# Changing a nanobody against a Spirochaetales protein

The starting design is a 122-residue nanobody that sits across strands and neighbouring loops of its target, the organic solvent tolerance-like N-terminal domain-containing protein from a Spirochaetales bacterium. Every structure and binding outcome here is computed, not measured.

Target: MWWRRSELLSICLLALLVSGIPRSSHADVFKFSGDQVNTTLAKGKERTILRGNAVIQSDNTRITAKEIEIYGKEFQFARCSGEVTAWESEKKILITCETLTYDRVEKVIVASGNAYMEDRKNEMIVRGERLENRDKEDLTIIQIGVRILKKDLSARAEYVRYKRDTDILELSGLPQVFWKKDQYRAARIIMNLKTDEITLAGDVEGSIVSKPEKKTDGD

Starting design: QVQLQESGGGLVQAGGSLRLSCAKSGRGSNIIVMGWFRQAPGKEREFVAAITRSDLFTNYADSVKGRFTILRDKGMNTAYLQMNSLEPEDTAVYYCAATRDLEFSPDTADFWGQGTQVTVSS

This is the structural model for those sequences.
């Protein structure tokens, strides 16, 4: 007597991608592409320049730009320019800017020129002239003309440290904050967005618009 | 430079629906917010709705909440305003606007469309 089973158990057999660059034994698969590729083979000065629709992918990070230069030992470093987009898929972080440097080993991005970040897990967007994202520390530093938007929060400052894992914002450089319909100004403002705590220091000003009716502010 | 062009305006009966579109064209600007203002005859221009590039955040004037929905395409090249349950008081010229800032007001808008007329008859 024959057993009858489902006939379709072929799940994709995926061949490993062929990479045109060296792999580290401890690194993810590093992939790159572009419309034109120029490689310098000088010992100790190996560089590859990708021009036109340039793309790099390392672990959970994908970066696109008009031009990307990759260099350093095992292509640890990238310098990206022209309509740069960086997506980190694990933490759901999108960064856009005019120029970007990337260290794929330390997982550090430095974005400059109208730097913009979406933190989709924490539902926050920020912009500034310079943004440094240290992925291993869940730390984002934003500088110069900083703007922040989150549900019930709008903020301006010249310097911000954002700990994404603890949801703490530290603002300085003439911070101005609207949070839960109240307004705050001080020399320094520290906000814990998980506990709804705010600390104000130096030249403190605040206004409370009204006692809120009990509304659920969502999630 | 960025240019905005509205379409989809017209005449509709009260209780009806319209969808406005705003097409963005041109080069070189990192638009973070797109949205709509309106101006009725004899009134000041007022905020209607806005959406961020991320689509994580939308904001609506209290007068349109629950009736209007703002949407956008993936590239932030087109914003849409779905207007349902239209009332005569919604009659106005509707202006698309865009900004590179996270604040969206007539003073912070960097780019404006030419406007499209919406007329809601009783």
């Amino acid at each position: 007597m024959w057993w009858r089973r489902s006939e379709l158990l072929s799940i994709c057999l995926l061949a490993l991608l062929v990479s045109g660059i060296p792999r580290s034994s401890h690194a993810d698969v590093f992939k790159f592409s572009g419309d034109q590729v120029n490689t310098t083979l000088a010992k100790g000065k190996e560089r590859t320049i990708l021009r036109g629709n340039a793309v790099i992918q390392s672990d959970n990070t994908r970066i696109t730009a008009k031009e990307i230069e990759i260099y350093g030992k095992e292509f640890q470093f990238a310098r990206c320019s022209g309509e740069v987009t960086a997506w980190e898929s694990e933490k759901k972080i999108l960064i856009t800017c005019e120029t970007l440097t990337y260290d794929r080993v330390e997982k550090v991005i430095v974005a400059s020129g109208n730097a913009y970040m979406e933190d989709r897990k924490n539902e926050m967007i920020v912009r500034g002239e310079r943004l440094e994202n240290r992925d291993k520390e869940d730390l984002t530093i934003i500088q110069i003309g900083v703007r922040i938007l989150k549900k019930d929060l709008s903020a301006r400052a010249e310097y911000v440290r954002y700990k994404r894992d603890t949801d703490i914002l530290e603002l300085s450089g003439l911070p101005q904050v609207f949070w839960k319909k109240d307004q705050y100004r001080a020399a320094r403002i520290i906000m814990n967005l998980k506990t709804d705590e705010i600390t104000l220091a130096g030249d403190v000003e605040g206004s409370i618009v009204s006692k809120p009716e009990k509304k659920t502010d969502g999630d | 430079q960025v240019q905005l062009q509205e379409s989809g305006g017209g005449l509709v009966q009260a209780g009806g629906s319209l969808r406005l579109s705003c097409a963005k064209s041109g080069r070189g600007s990192n638009i973070i917010v797109m949205g709509w203002f309106r101006q009725a005859p004899g009134k000041e221009r007022e905020f209607v709705a806005a959406i961020t590039r991320s689509d994580l955040f939308t904001n609506y004037a209290d007068s349109v909440k629950g009736r209007f929905t703002i949407l956008r395409d993936k590239g932030m090249n087109t914003a849409y305003l779905q207007m349902n349950s239209l009332e005569p008081e919604d009659t106005a010229v509707y202006y698309c606007a865009a900004t590179r800032d996270l604040e969206f007001s007539p003073d912070t808008a960097d780019f404006w469309g030419q406007g499209t007329q919406v007329t809601v008859s009783s």

Numbering runs sequentially along each chain, without an antibody scheme. The binder's CDR2 supplies much of the interface: F57 lies against target I125 and its neighbours, D55 forms a salt bridge with target R120, and R53 hydrogen-bonds to target T96. In CDR1, I32 rests on target Y116 and R127, while in CDR3, L102 meets target I125, R147 and I148.

1. Q: Binder F57 lies against target E123, M124, I125, L149 and K150. How does F57N affect the modelled bound state? A: It is greatly destabilised, and the starting design stays. The candidate cannot be placed reliably on the target. A small polar amide is probably a poor substitute for a ring covering this partly hydrophobic patch.

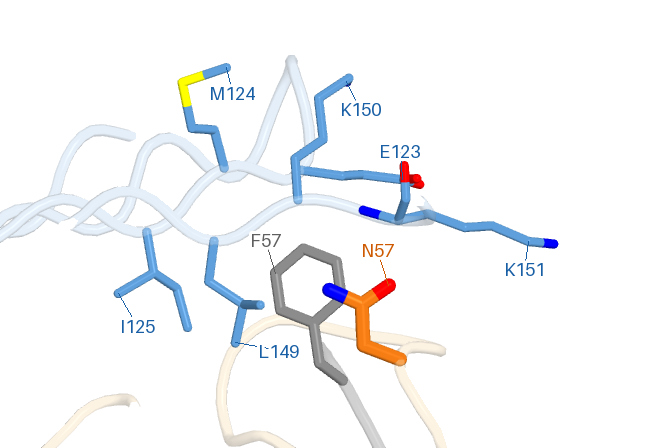
F57N, with the old side chain in gray, the new one in orange, and target residues including I125, L149 and K150 in blue. Here and below, any dashes link polar atoms that lie close in one sampled model; the text goes by what most predictions agree on, which may be fewer bonds.

2. Q: Binder G28 has no lasting contact, D55 pairs with target R120, and L56 rests on target R120 and E123. What is the expected affinity change for G28A/D55G/L56W? A: An increase, making this the best design so far. The binder shifts, and W56 meets target R5, L13 and R120, with a backbone hydrogen bond to target S6. Binder G55 grazes that serine, while A28 stays unengaged. Binder T52 and S54 gain hydrogen bonds to target E118, and S54 also to target R120. A more flexible loop with a larger ring may explain the gain, though no change is isolated.

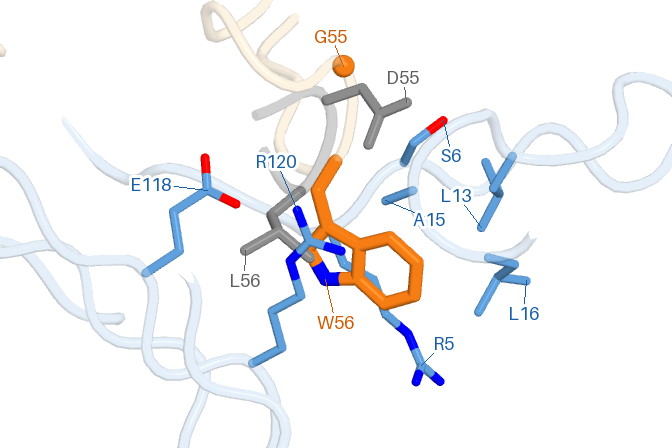
L56W and D55G near target R5, S6, L13 and R120, with the old binder laid onto the new pose.

3. Q: Binder W56 now touches target R5, S6, L13 and R120. Should W56S be avoided? A: Yes, predicted binding drops sharply. Serine hydrogen-bonds to target S6 and R120 but gives up R5 and L13, and binder T52 loses its bond to target E118. Polar contacts apparently cannot replace the broad surface of tryptophan.

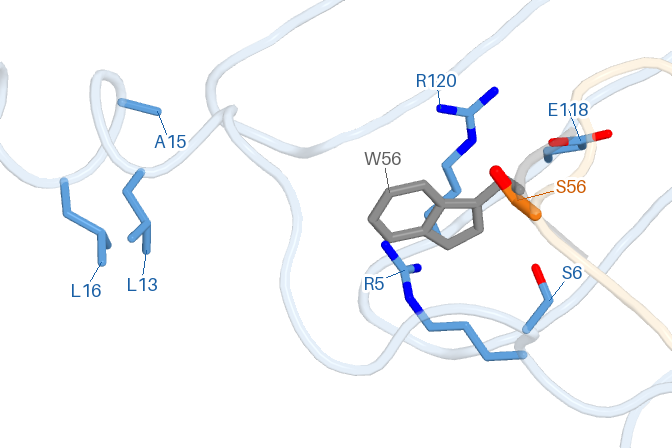
W56S beside target R5, S6, L13 and R120.

4. Q: Binder F57 contacts target W3, R4, E118, E123 and I125. Binder D101 forms salt bridges with target R127 and R147, and binder E103 with the latter. What does F57Y/D101S/E103A do to the modelled bound state? A: It is strongly destabilised, and no dependable pose emerges. Removing the acidic partners of the arginines is a plausible cause, but the three changes cannot be separated here.

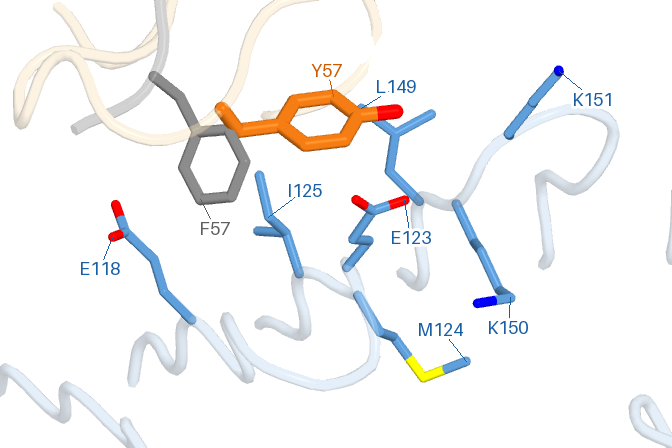
F57Y among target E118, E123, I125 and L149.

5. Q: Binder A28 makes no regular contact, W56 touches target R5, S6, L13 and R120, and binder T58 bonds backbone to backbone with target R4 while resting on S6. What affinity change is expected for A28G/W56L/T58I? A: A large decrease. Binder L56 returns to target R120 and E123, and neither G28 nor I58 holds a contact. Binder T52 and S54 lose hydrogen bonds to target E118 and R120, respectively. Losing tryptophan probably contributes, as it did with W56S.

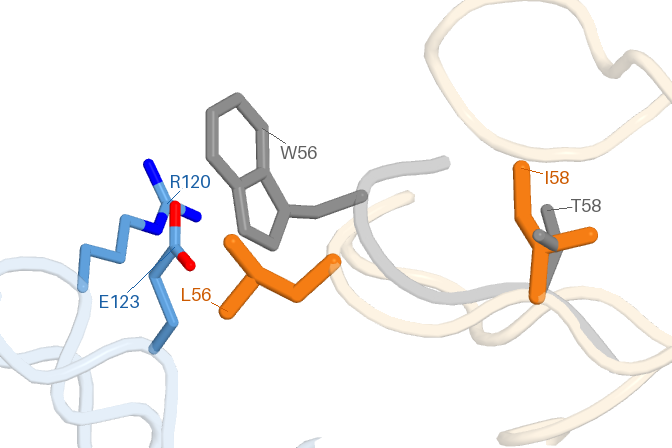
W56L and T58I with target R120 and E123, the old binder laid onto the new pose.

6. Q: Binder N30 leans on target N114. Should N30D be avoided? A: Not necessarily; it is predicted to be about neutral, and is not carried forward. Aspartate keeps the same contact, suggesting that this spot has little need for the amide.

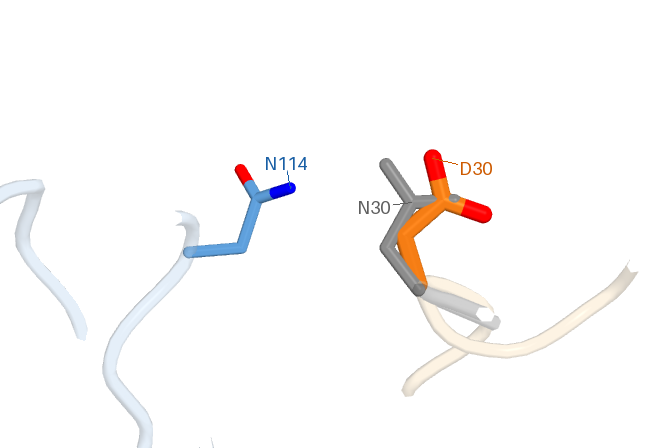
N30D beside target N114.

7. Q: Binder I51 grazes target W3, binder T58 contacts target R4 and S6, and binder E103 pairs with target R147. How would you characterise the impact of I51W/T58L/E103T on the bound state? A: It is predicted to be much less stable. The pose moves, binder W51 and L58 find no lasting partners, and T103 only brushes target R147. Binder S54 also loses its bond to target R120. The missing salt bridge may matter, as may the added bulk at binder position 51.

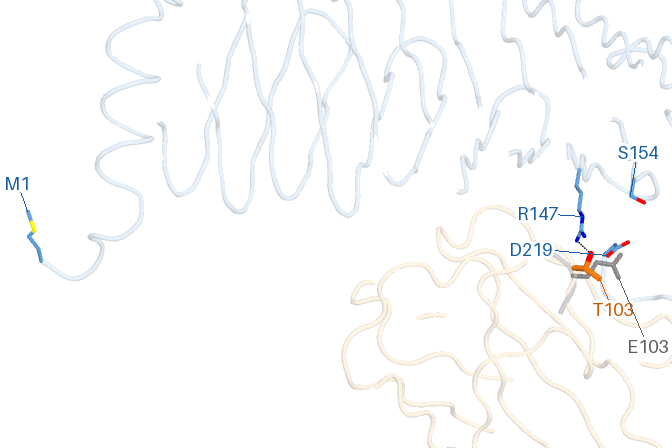
E103T with target M1, R147, S154 and D219.

8. Q: Binder N30 touches target N114, binder S54 hydrogen-bonds to target E118 and R120, and binder F57 covers the patch around target I125. What is the expected affinity change for N30P/S54I/F57Y? A: A large decrease, with no trustworthy placement of the binder. Isoleucine removes a hydroxyl and may crowd the CDR2 turn, while proline could distort CDR1, but the responsible change is uncertain.

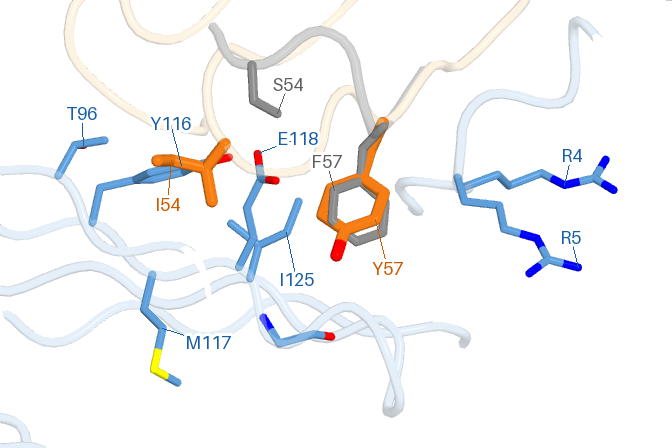
F57Y and S54I near target Y116, E118 and I125, with the candidate laid onto the earlier design's pose.

9. Q: Binder N30 still rests against target N114. Is N30Y a change to avoid? A: Not necessarily; computed binding is about the same, and the best design so far keeps asparagine. Tyrosine also rests on target N114. With both an acid and a large ring tolerated, this position seems to contribute little.

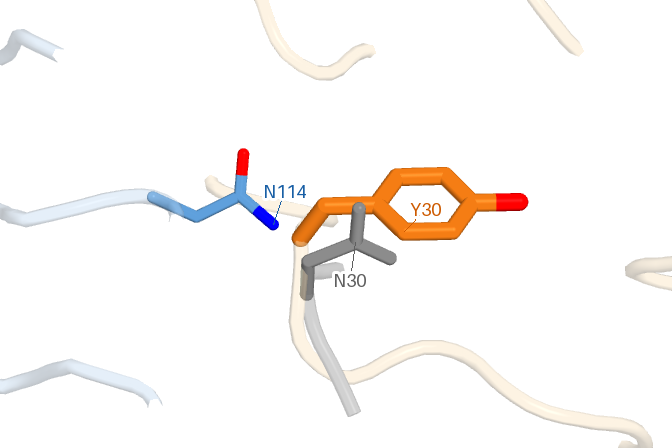
N30Y beside target N114.

10. Q: Binder W56 lies against target R5, L13 and R120 and bonds to the backbone of S6. How does W56E affect the modelled bound state? A: It is destabilised. In a shifted pose, glutamate forms a salt bridge with target R120, which gains contact with binder F57 but loses its bond to binder S54. Matching the charge seems to repay only part of the ring's lost packing.

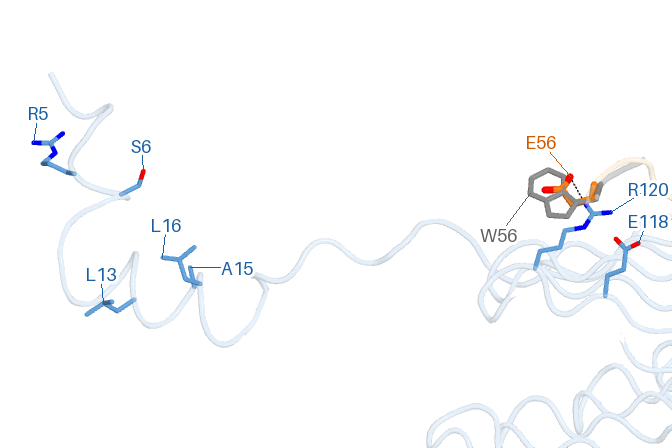
W56E with target R5, L13, E118 and R120.

11. Q: Binder I32 rests on target Y116, binder S54 bonds to target E118 and R120, and binder N59 contacts target M1, W2 and W3. What should we expect of affinity with I32R/S54R/N59Y? A: A large predicted decrease. No convincing complex forms, so contacts cannot explain it. The long, positive side chains might crowd the interface or repel target R120 and R127.

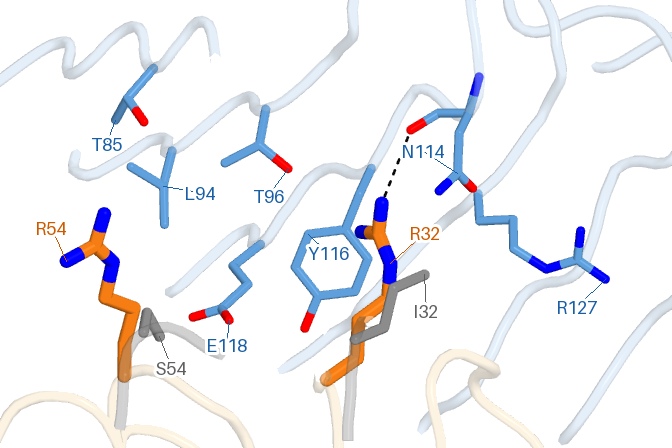
S54R and I32R near target Y116, E118 and R127.

12. Q: Binder T52 touches target W3 and hydrogen-bonds to E118, binder G55 brushes target S6, and binder F57 covers target I125 and its surroundings. Should T52S/G55E/F57Y be avoided? A: Yes, as a combination: predicted binding falls steeply, and the pose is unresolved. Glutamate could restrict a turn that benefits from glycine, or repel target E118, although its effect is not isolated.

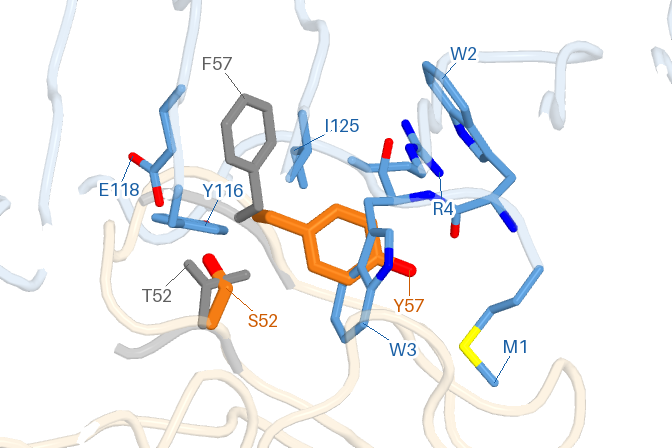
F57Y and T52S near target W3, E118 and I125, with the candidate laid onto the earlier design's pose.

13. Q: The ring of binder W56 contacts target R5, L13 and R120. What is the impact of W56K on the modelled bound state? A: It is severely destabilised, leaving no reliable pose. Lysine removes the ring and brings positive charge toward arginines, which may explain why it fares worse than glutamate.

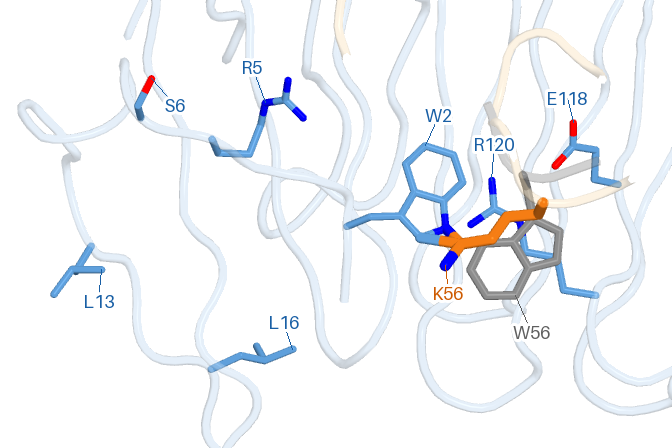
W56K among target R5, L13, E118 and R120.

14. Q: Binder V33 and T52 touch target W3, T52 also bonds to target E118, and binder F104 grazes target M1. What is the expected affinity change for V33A/T52N/F104I? A: None to speak of, and the changes are not kept. The pose shifts, with binder A33 and I104 disengaged and N52 bonding to target E118. Binder S54 loses its bond to target R120, but binder W56 gains target E118 and E123, and binder R53 gains target Y116. Gains and losses may roughly cancel.

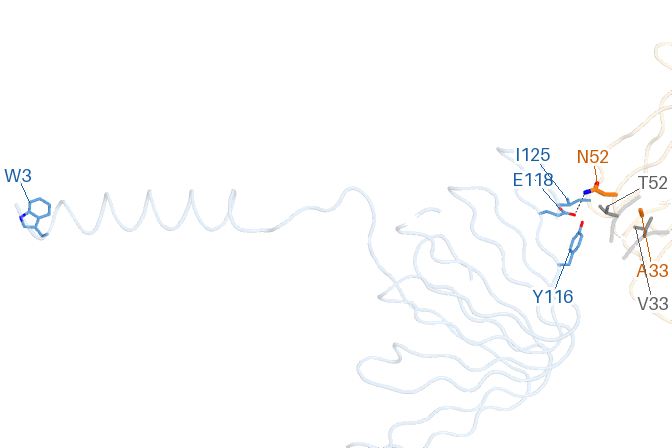
T52N and V33A with target W3, Y116, E118 and I125.

15. Q: Binder S54 hydrogen-bonds to target E118 and R120. Should S54G be avoided? A: No, it boosts predicted binding and gives the best design so far. Glycine bonds to target E118 through its backbone. Binder R53 gains a backbone bond to the same glutamate and a hydrogen bond to target T85, while binder R100 gains a backbone bond to target R127. Removing the side chain probably lets the turn fit more closely around target E118.

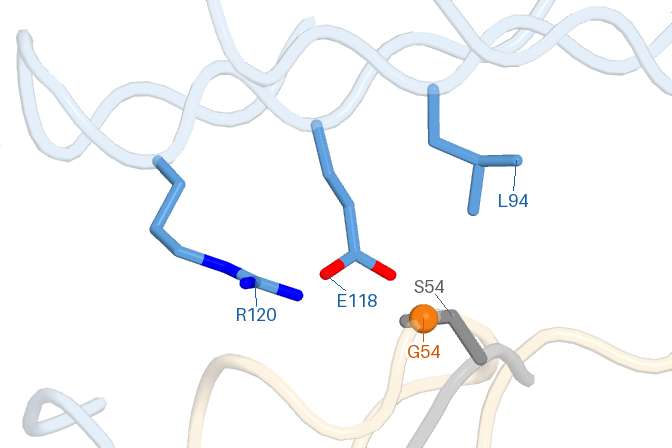
S54G beside target L94, E118 and R120.

16. Q: Binder N30 now grazes target N114, binder F57 contacts target W3, E118, E123 and I125, and binder N59 holds target W2 and W3. How does N30I/F57L/N59F affect the modelled bound state? A: It is destabilised. The binder moves: L57 meets target I125 and L149, F59 meets target L149 and K150, and I30 has no steady partner. Binder R53 trades target T85 for T96 and Y116, and binder T52 loses its bond to target E118. The new packing may not make up for that bond and the ring at position 57.

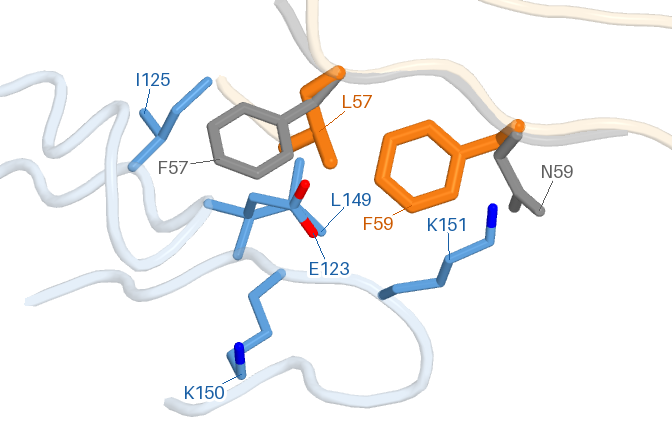
F57L and N59F near target I125, L149 and K150, with the old binder laid onto the new pose.

17. Q: Binder V33, T52 and F57 all touch target W3. T52 also bonds to target E118, and F57 lies on target E118, E123 and I125. What affinity change is expected for V33I/T52S/F57Y? A: An increase, and the changes are kept. In a shifted pose, binder Y57 covers target I125, L149 and K150, while binder I33 grazes target I125. Binder S52 keeps the bond to target E118, joined by the backbones of binder G55 and W56, which may explain the gain. T52S/F57Y fared badly alongside G55E and before S54G, so context appears decisive, and no single change earns the credit.

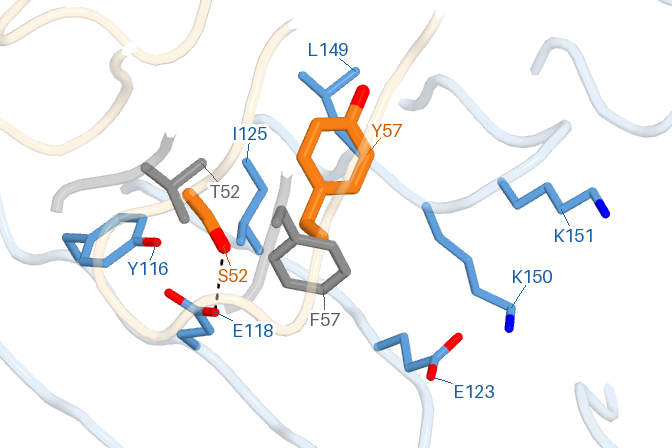
F57Y and T52S with target E118, I125, L149 and K150.

The best design overall is candidate 17, which carries G28A/V33I/T52S/S54G/D55G/L56W/F57Y. It is predicted to bind far better than the start, with a confidently modelled interface.

Final design: QVQLQESGGGLVQAGGSLRLSCAKSGRASNIIIMGWFRQAPGKEREFVAAISRGGWYTNYADSVKGRFTILRDKGMNTAYLQMNSLEPEDTAVYYCAATRDLEFSPDTADFWGQGTQVTVSS

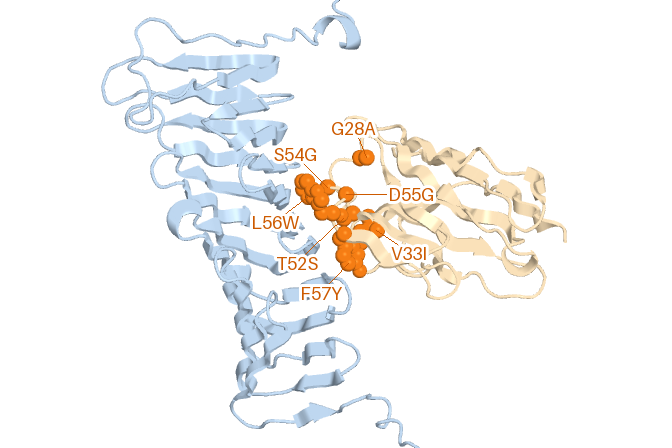
The whole final complex, with the target in pale blue, the binder in pale orange, and side chains that differ from the start as orange spheres.

What does this target want from a binder? The predictions favour a compact CDR2 turn around target E118, with a small hydrogen-bonding side chain at binder position 52 and glycines at 54 and 55 offering their backbones. They also favour tryptophan at 56, which ends up against target W87, K92, E118 and R120 instead of the target's N-terminal segment, and an aromatic ring at 57 over target I125, L149 and K150.

Around that centre, binder I32 and L102 supply hydrophobic contact with target Y116, and L102 also reaches target I125, R127, R147 and L149. Polar support comes from binder R27 and S29 at target E83, binder R53 at target T85, and the backbone of binder R100 at target R127, though none of these is tested alone. Binder position 30 tolerates quite different side chains.

The predictions argue against small or charged replacements at binder position 56 and asparagine at 57. Less firmly, because the evidence comes from combined changes, they discourage bulky side chains at 54 and 55 and the removal of the CDR3 acids D101 and E103.